# Mutating a nanobody against an Amycolatopsis SH3 domain-containing protein

The target was an SH3 domain-containing protein from Amycolatopsis, possibly a single domain of the full protein, and the binder was a nanobody (VHH) of 124 residues.

Target sequence: MDCSHPHSNKDSASGRTTTVLRYRTGPQNNCTALGQAARGTLIYYHCWTSGESVGGVSTWTWGRVAGTQHEGWFSDKYLDDGGSTKKC

Starting nanobody: QVQLVESGGGLVQAGDSLTLSCAASGRTDIIKVSGWFRQHPGKEREFVASIIHFIDSTYYADSVKGRFTISRDDVKNMVYLQMNSLKPEDTAVYYCAARRIKFFSPSPSAYNYWGQGTQVTVSS

Predicted complex (target, then binder):
């Protein structure tokens, strides 16, 4: 899988990180971390796609950290509602 | 935040079909998984069927596969359980349940919202 996956703003939902969570250039843990969100950080969801399985969860959400312009791929394993429900 | 109301239960004969309905109201946007559970007299609730809203994937207990079908109508906020080829062993109180996390679970403890239940009785 590439570390540059298409995404678009299709979702108006949001959720919070359940742990300190890096967000990345692509939906895999070996992709470059763009930043890190503290536990409980609100993420505005854009869309989800398939990626590396993390703890039995193979979906990732592209989202924006609330209050910032920082965006990236978050593993759905660590989003409190499991991430976006709109496919990218 | 979410209310679930089942309907469609009743007394039927073995071999009959029956459709249960579950109407959701309130904050329905937070419902990510819908499920049906049933409780036989003196037993714990057991998983029957579920549907994952974002991909419409369905899951069934082995005892009902091929006979029961779960479906949903997103516009009407309705979830259905079509029960065919009913057996006396299907006699139970059936509960609609909803989960706010988008991943499948067969465990009653993973579901956040529950209906009051509807009795299904299958006589021979």
């Amino acid at each position: 899988m590439d570390c540059s996956h298409p995404h678009s703003n299709k979702d108006s939902a949001s959720g919070r990180t359940t742990t300190v969570l890096r967000y990345r250039t692509g939906p895999q843990n070996n992709c470059t971390a763009l930043g890190q969100a503290a536990r409980g950080t609100l993420i505005y969801y854009h869309c989800w796609t398939s990626g590396e399985s993390v703890g039995g969860v193979s979906t990732w959400t592209w989202g924006r950290v609330a209050g910032t312009q920082h965006e990236g791929w978050f593993s759905d394993k660590y989003l409190d509602d499991g991430g976006s429900t709109k496919k990218c | 935040q979410v209310q679930l109301v089942e309907s469609g239960g009743g007394l039927v004969q073995a071999g009959d079909s029956l459709t249960l309905s579950c109407a959701a109201s309130g904050r329905t946007d937070i419902i990510k998984v819908s499920g049906w559970f049933r409780q036989h007299p003196g037993k714990e609730r057991e998983f029957v069927a579920s549907i994952i809203h974002f991909i419409d994937s369905t899951y069934y207990a082995d005892s009902v596969k091929g006979r029961f079908t779960i479906s949903r109508d997103d516009v009407k906020n309705m979830v259905y359980l079509q029960m065919n080829s009913l057996k006396p062993e299907d006699t139970a109180v059936y509960y609609c349940a909803a989960r706010r996390i988008k991943f499948f679970s067969p465990s009653p403890s993973a579901y956040n919202y529950w209906g009051q239940g509807t009795q299904v009785t299958v006589s021979s």

The site combined target strand residues, including Trp48 and Thr59, with loop residues, including Val57, Asp76 and the stretch from Asp80 to Lys86. The nanobody approached it with all three of its binding loops, CDR1, CDR2 and CDR3. Numbering runs sequentially along each chain and follows no antibody scheme.

Every structure and binding outcome here was computed, and none was measured. Each mutant was built on and compared with the running best, which at first was the starting nanobody.

## F54R

The binder's Phe54, in CDR2, packed against the target's Trp48 and Thr85. On introducing F54R, what we saw was far looser predicted binding. The mutant could not be placed reliably on the target. A flexible, charged arginine was probably a poor substitute for a flat ring beside tryptophan.

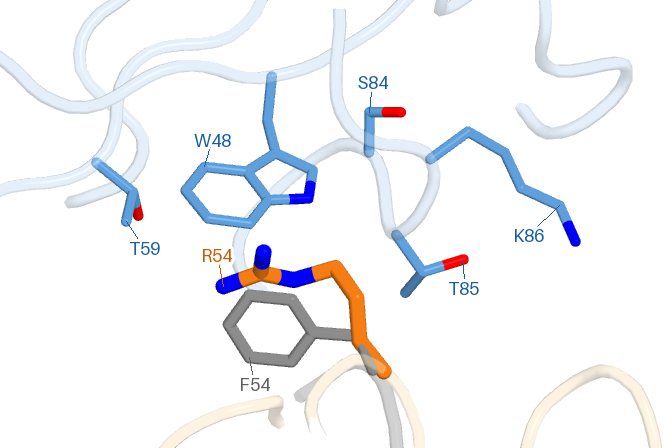
F54R overlaid on the earlier pose near Trp48 and Thr85, with the old side chain gray, the new one orange and target residues blue. Throughout, dashed lines are the polar contacts of just the one model drawn; the text follows the consensus of the predictions, so the two can differ.

## K102R

Lys102, in the binder's CDR3, formed a salt bridge with the target's Asp76 and a backbone-to-backbone hydrogen bond with Asp81. It also hydrogen-bonded to the backbone of Gly82 and Ser84 and packed on Gly82 and Gly83.

K102R was expected to weaken the complex greatly, and no dependable pose emerged. Arginine kept the charge, so shape probably mattered: its broad guanidinium group may not have fitted where lysine's compact amino group did.

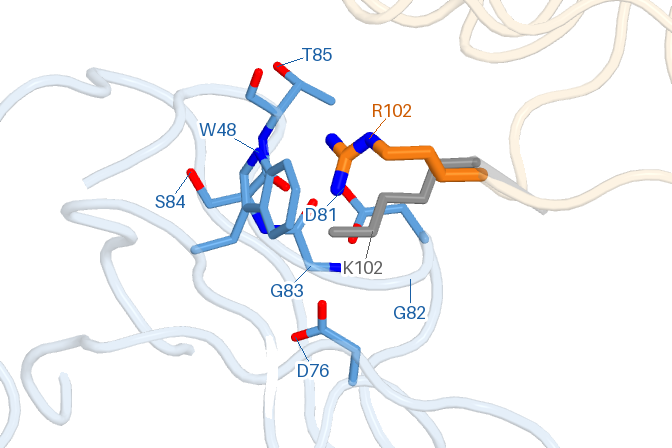
K102R overlaid on the earlier pose near Asp76, Asp81, Gly82 and Ser84.

## K32M

The binder's Lys32, in CDR1, rested against the target's Thr85. Scored against the running best, K32M was judged far worse in predicted binding, and its placement was uncertain. Methionine resembles lysine in length but has no charge, which may have mattered with the target's Asp81 nearby.

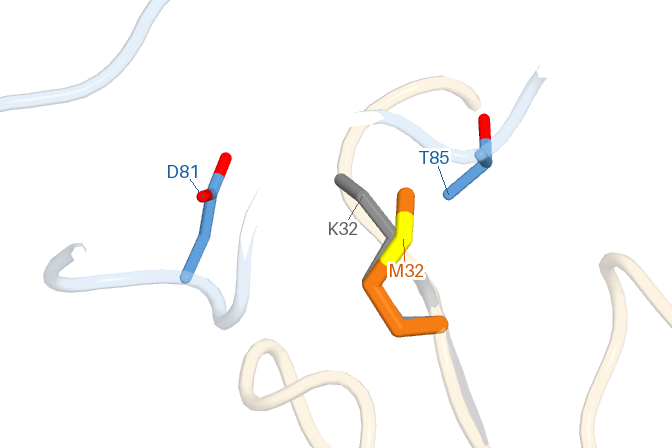
K32M overlaid on the earlier pose near Asp81 and Thr85.

## F54Y

This mutation added a hydroxyl to the binder's Phe54, the ring lying against the target's Trp48 and Thr85. Predicted recognition of the target improved, and F54Y became the running best.

Tyr54 kept both contacts and also reached Thr59. Elsewhere, the binder's Lys32 gained packing and a salt bridge with the target's Asp81, and framework Asp74 paired with the target's Lys86, while the binder's Phe103 lost its contact with Asp76. Tyrosine may have helped by preserving the aromatic face while offering a polar tip to threonine-rich surroundings.

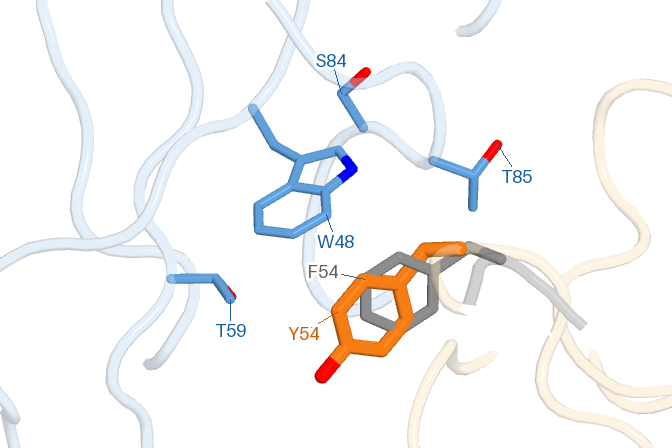
F54Y beside the target's Trp48, Thr59 and Thr85.

## R100Q+F103M

In the binder's CDR3, Arg100 only grazed the target's Asp80 and Asp81, while Phe103 packed on Val57 and Gly82. Modelled engagement by R100Q+F103M waned sharply, leaving no trustworthy pose. A positive charge and an aromatic ring had gone together, so either loss could have been responsible.

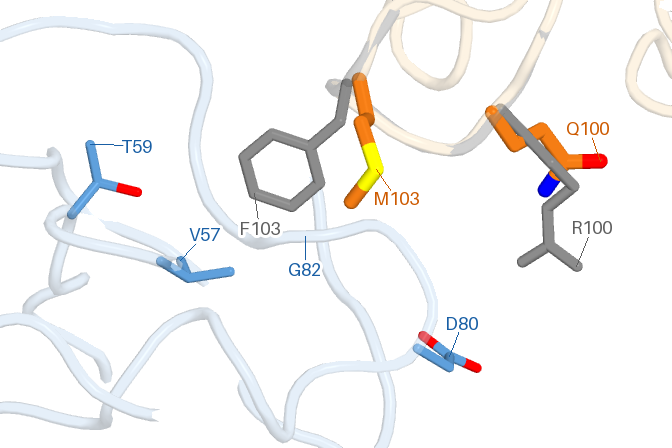
R100Q+F103M overlaid on the earlier pose near Val57, Asp80 and Gly82.

## F103I

Here the binder's Phe103, lying on the target's Val57 and Gly82, was changed alone. With F103I in place, the binder was predicted to fall far short of the running best, and it found no settled position.

Hydrophobicity was apparently not enough. Glycine leaves its backbone exposed, and a flat ring can probably cover that surface better than a short, branched side chain.

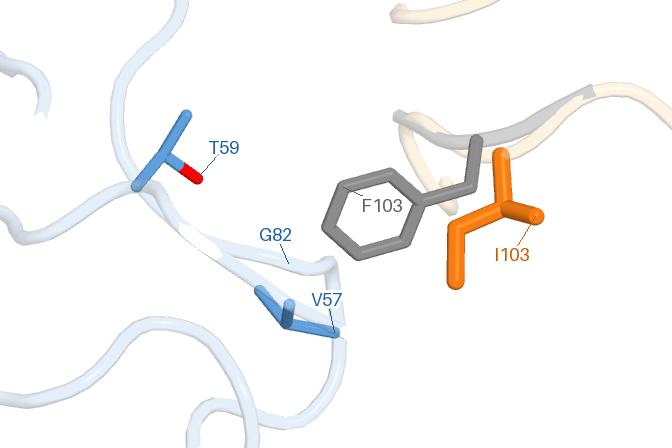
F103I overlaid on the earlier pose near Val57, Thr59 and Gly82.

## I55N+P106S

The binder's Ile55, in CDR2, packed on the target's Trp48, whereas Pro106, in CDR3, had no consistent contact. Introducing I55N+P106S gave tighter predicted binding, and both mutations were carried forward.

Neither Asn55 nor Ser106 touched the target steadily, so the contacts did not explain the gain. A change in loop conformation was possible, but neither mutation could be credited individually.

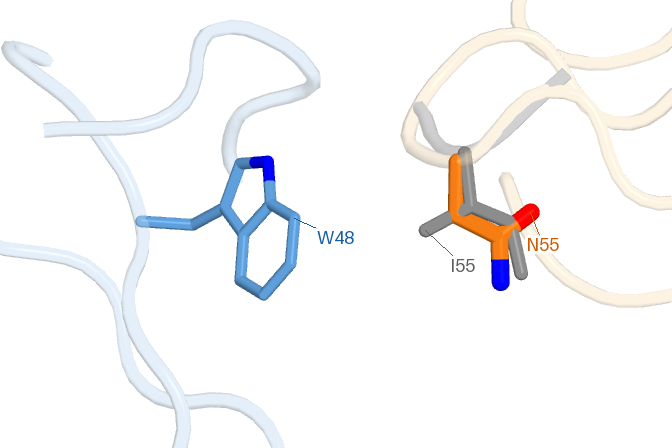
I55N beside the target's Trp48.

## D29N+F103V

Asp29, in the binder's CDR1, brushed the target's Ser12 and Ala13, and Phe103 covered Val57 and Gly82. D29N+F103V was expected to weaken the complex severely, and the mutant could not be positioned with confidence. Valine probably shared isoleucine's shortcomings at 103, although a cost from Asn29 could not be excluded.

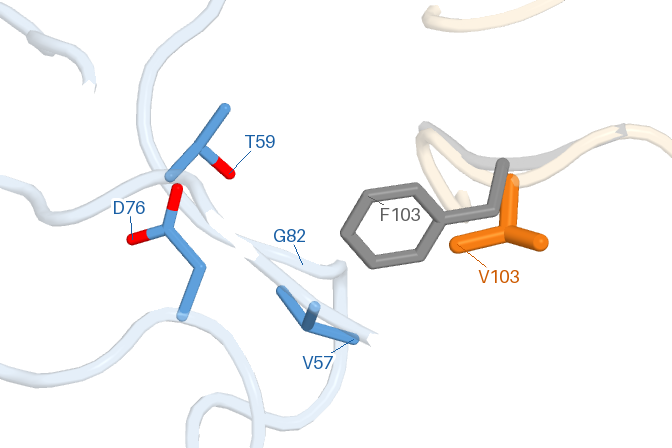
F103V overlaid on the earlier pose near Val57 and Gly82.

## Y54R+F103H

This mutant replaced two binder rings: Tyr54, on the target's Trp48, Thr59 and Thr85, and Phe103, on Val57 and Gly82. Its computed binding was judged much worse than that of the running best, with no reliable pose. Arginine at 54 had already been costly alone, so the result said little about histidine at 103.

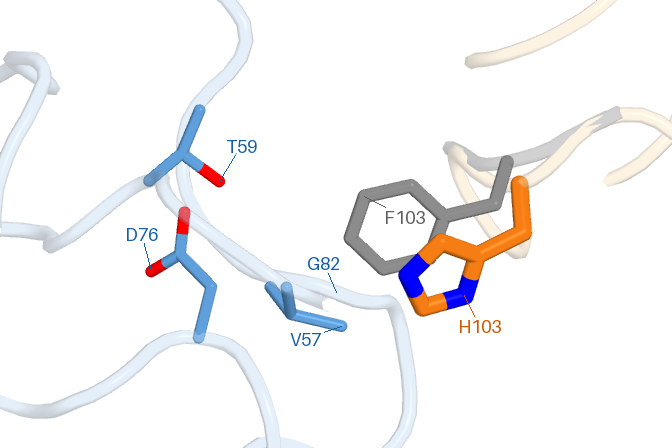
F103H overlaid on the earlier pose near Val57, Thr59 and Gly82.

## Y54F

Y54F removed the hydroxyl from the binder's Tyr54, which packed on the target's Trp48, Thr59 and Thr85. Predicted recognition was poorer than in the running best.

Phe54 still touched all three residues, so reaching Thr59 did not by itself explain tyrosine's advantage. The hydroxyl had now been favored in two backgrounds, although no hydrogen bond to the target was identified for it.

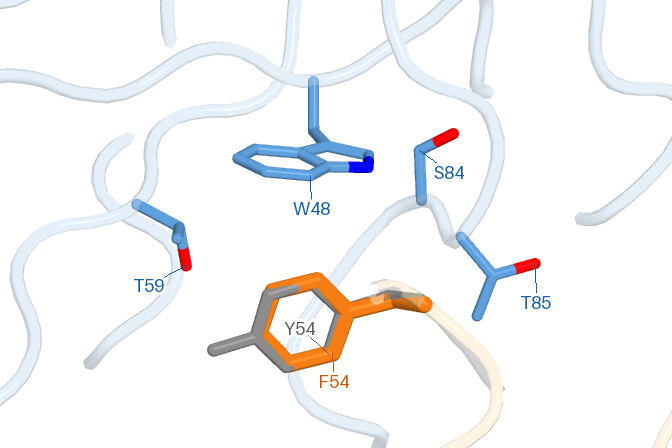
Y54F beside the target's Trp48, Thr59 and Thr85.

## D29Q+Y54R

The binder's Asp29 lay at the fringe of the target's Ser12 and Ala13, while Tyr54 sat against Trp48, Thr59 and Thr85. Predicted engagement by D29Q+Y54R dropped steeply, and the pose was unresolved. Arg54 was again the likely cause, leaving the effect of Gln29 unknown.

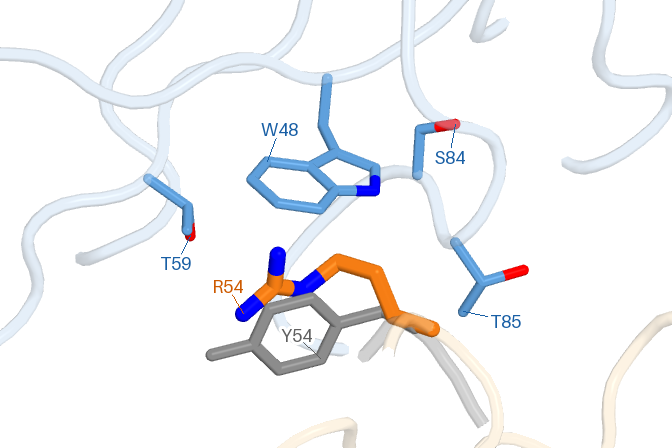
Y54R overlaid on the earlier pose near Trp48, Thr59 and Thr85.

## Y54V

Y54V put a small hydrophobic side chain in place of the binder's ring on the target's Trp48, Thr59 and Thr85. In the model, the mutant underperformed the running best by a wide margin and had no stable placement. Valine was probably too short to span this patch, which suggested a need for a broad ring.

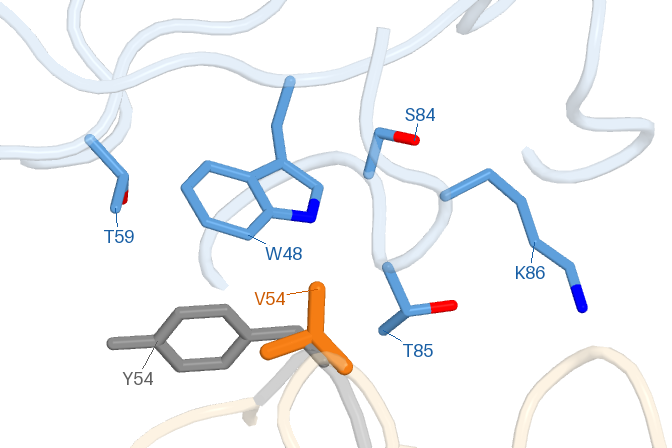
Y54V overlaid on the earlier pose near Trp48, Thr59 and Thr85.

## Y54F+R100D

The binder's Tyr54 packed on the target's Trp48, Thr59 and Thr85, and Arg100 made only glancing contact with Asp81. When Y54F+R100D was introduced, predicted binding became far looser.

Both new residues kept the contacts of the old ones. Because Y54F alone had cost less, Asp100 probably added to the loss, perhaps by placing a negative charge near the target's acidic loop.

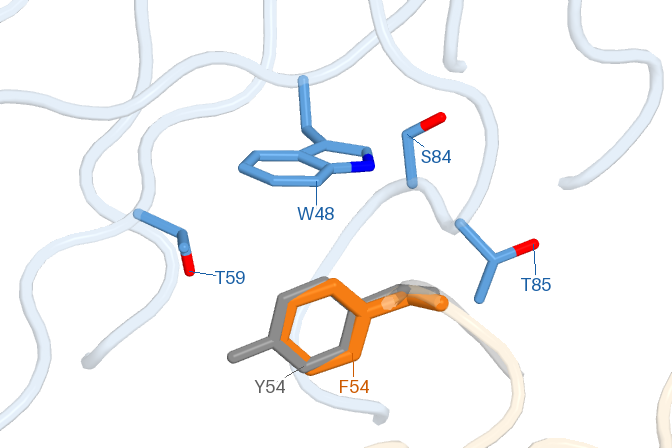
Y54F, from the double mutant, beside Trp48, Thr59 and Thr85.

## Y54F+F103I

These mutations changed the binder's Tyr54, against the target's Trp48, Thr59 and Thr85, and Phe103, against Val57 and Gly82. The pair was expected to weaken the complex drastically, and no credible pose was found. Each had been unfavorable alone, and the severity resembled that of F103I.

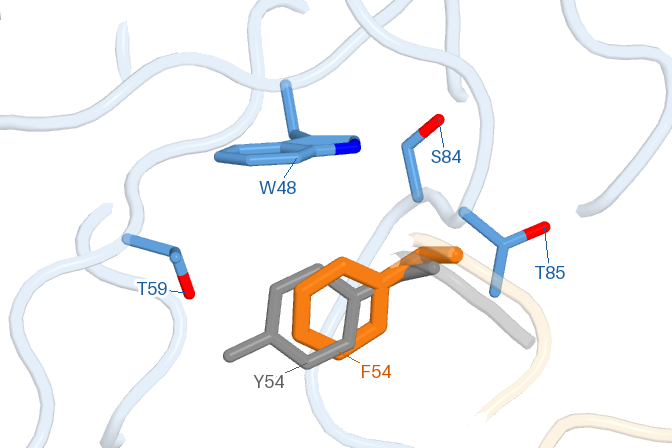
Y54F overlaid on the earlier pose near Trp48, Thr59 and Thr85.

## R100Y

The binder's Arg100, scarcely in contact with the target's Asp81, was next changed alone. Against the running best, R100Y was judged far worse in predicted binding. Tyr100 grazed Asp81 just as arginine had, so direct contacts offered no explanation.

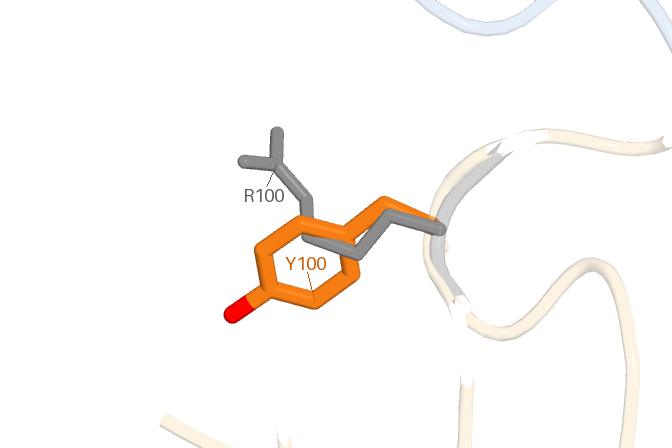
R100Y, with no target residue close enough to be drawn.

## R100L

R100L placed an aliphatic side chain where the binder's Arg100 skimmed the target's Asp81. Modelled recognition was much poorer than in the running best, although Leu100 kept the same faint contact.

Every replacement at 100 had removed the positive charge. Arginine may have attracted the target's aspartates from a distance, or it may have supported the shape of CDR3.

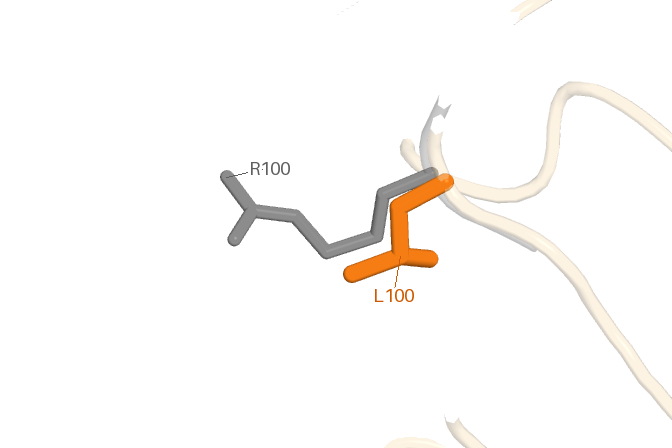
R100L, with no target residue near enough to appear.

## D29Y+F103W

The binder's Asp29 hardly reached the target's Ser12 and Ala13, while Phe103 packed on Val57 and Gly82. Predicted engagement by D29Y+F103W intensified, and this mutant became the running best.

Tyr29 now packed on Ser12 and Ala13, and Trp103 retained Val57 and Gly82. The binder's Lys32 gained a hydrogen bond to the target's Gly83 backbone and His53 packed on Thr85, while Lys102 stopped packing on Gly83. The larger rings probably covered more surface, but their separate contributions were unknown.

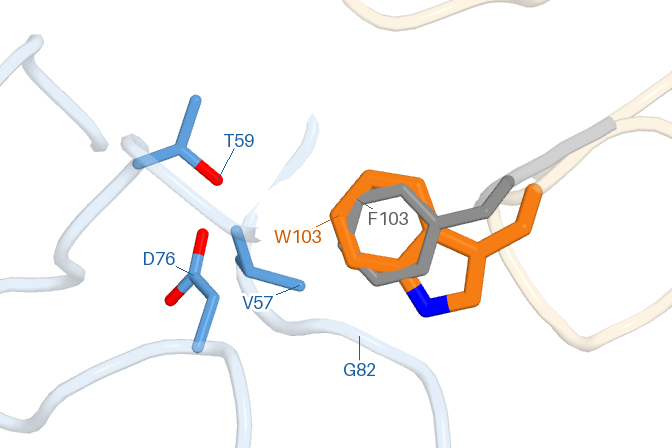
F103W beside the target's Val57, Thr59, Asp76 and Gly82.

## Y29E+K102Y

The binder's Tyr29 packed on the target's Ser12 and Ala13. Lys102 paired with Asp76, hydrogen-bonded to the backbone of Asp81, Gly82 and Ser84, and packed on Gly82 and Thr85.

With Y29E+K102Y in place, the binder was predicted to trail the running best badly, and its pose was indeterminate. Tyrosine could not supply lysine's salt bridge, a plausible cause, though losing the ring at 29 may also have contributed.

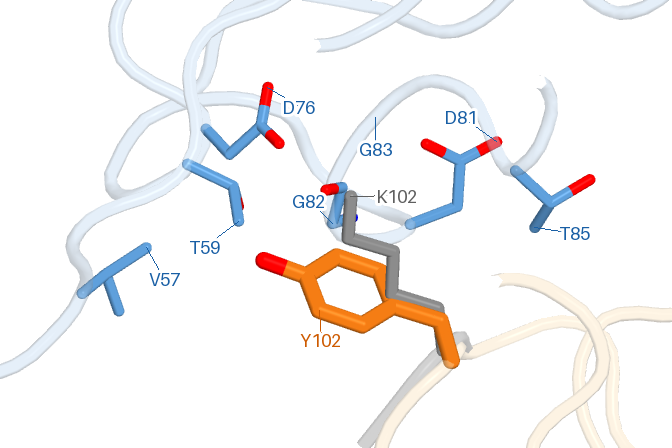
K102Y overlaid on the earlier pose near Asp76, Asp81, Gly82 and Thr85.

## Y54E+W103H

The binder's Tyr54 lay on the target's Trp48, Thr59 and Thr85, and Trp103 on Val57 and Gly82. Introducing Y54E+W103H gave much looser predicted binding and no convincing pose. Charged glutamate and the smaller, more polar histidine both probably reduced packing, but their effects could not be separated.

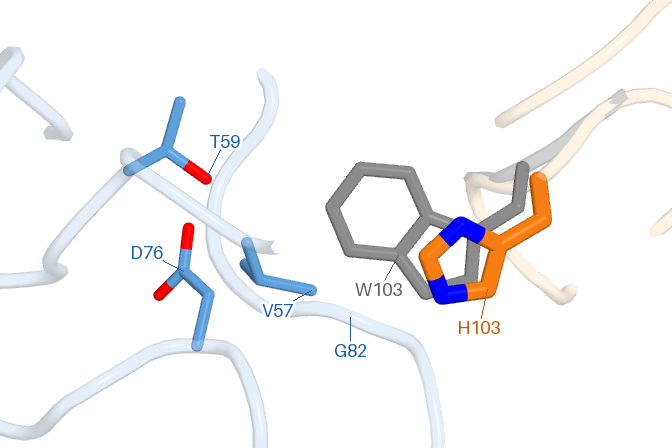
W103H overlaid on the earlier pose near Val57, Thr59 and Gly82.

## The final design and what the target wanted

The best design overall carried D29Y+F54Y+I55N+F103W+P106S. It had a confidently modelled interface and was predicted to bind far better than the starting nanobody.

Final nanobody: QVQLVESGGGLVQAGDSLTLSCAASGRTYIIKVSGWFRQHPGKEREFVASIIHYNDSTYYADSVKGRFTISRDDVKNMVYLQMNSLKPEDTAVYYCAARRIKWFSSSPSAYNYWGQGTQVTVSS

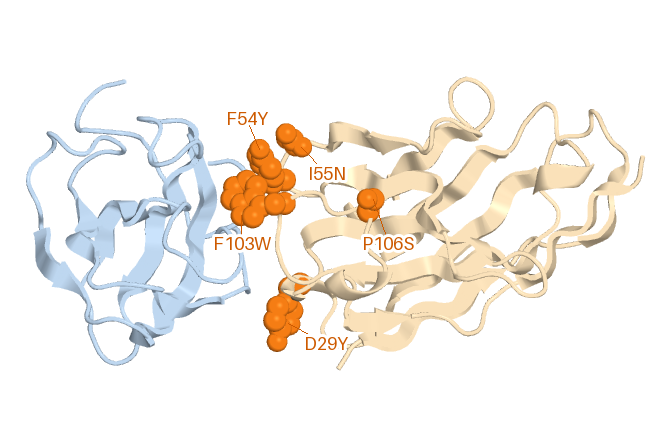
The final complex, with the target pale blue, the binder pale orange and side chains that differ from the start as orange spheres.

The predictions favored aromatic rings at two binder positions. Position 54, against the target's Trp48, Thr59 and Thr85, did best with tyrosine, followed by phenylalanine. Position 103, over Val57 and Gly82, suited phenylalanine or tryptophan, although tryptophan was tested only alongside Tyr29, which added packing on Ser12 and Ala13.

They also favored keeping three positive binder residues: Lys102 for the target's Asp76 and the neighboring loop backbone, Lys32 for Asp81 and Gly83, and Arg100 despite its minimal contact. The binder's His53, Ile101 and Asp74 supplied further contacts, with Thr85, Asp81 and Lys86 respectively, but were never varied.

The changes to avoid, according to the predictions, were arginine or valine at 54, a branched aliphatic residue at 103, loss of the positive charge at 32 or 100, and replacement of Lys102, even by arginine.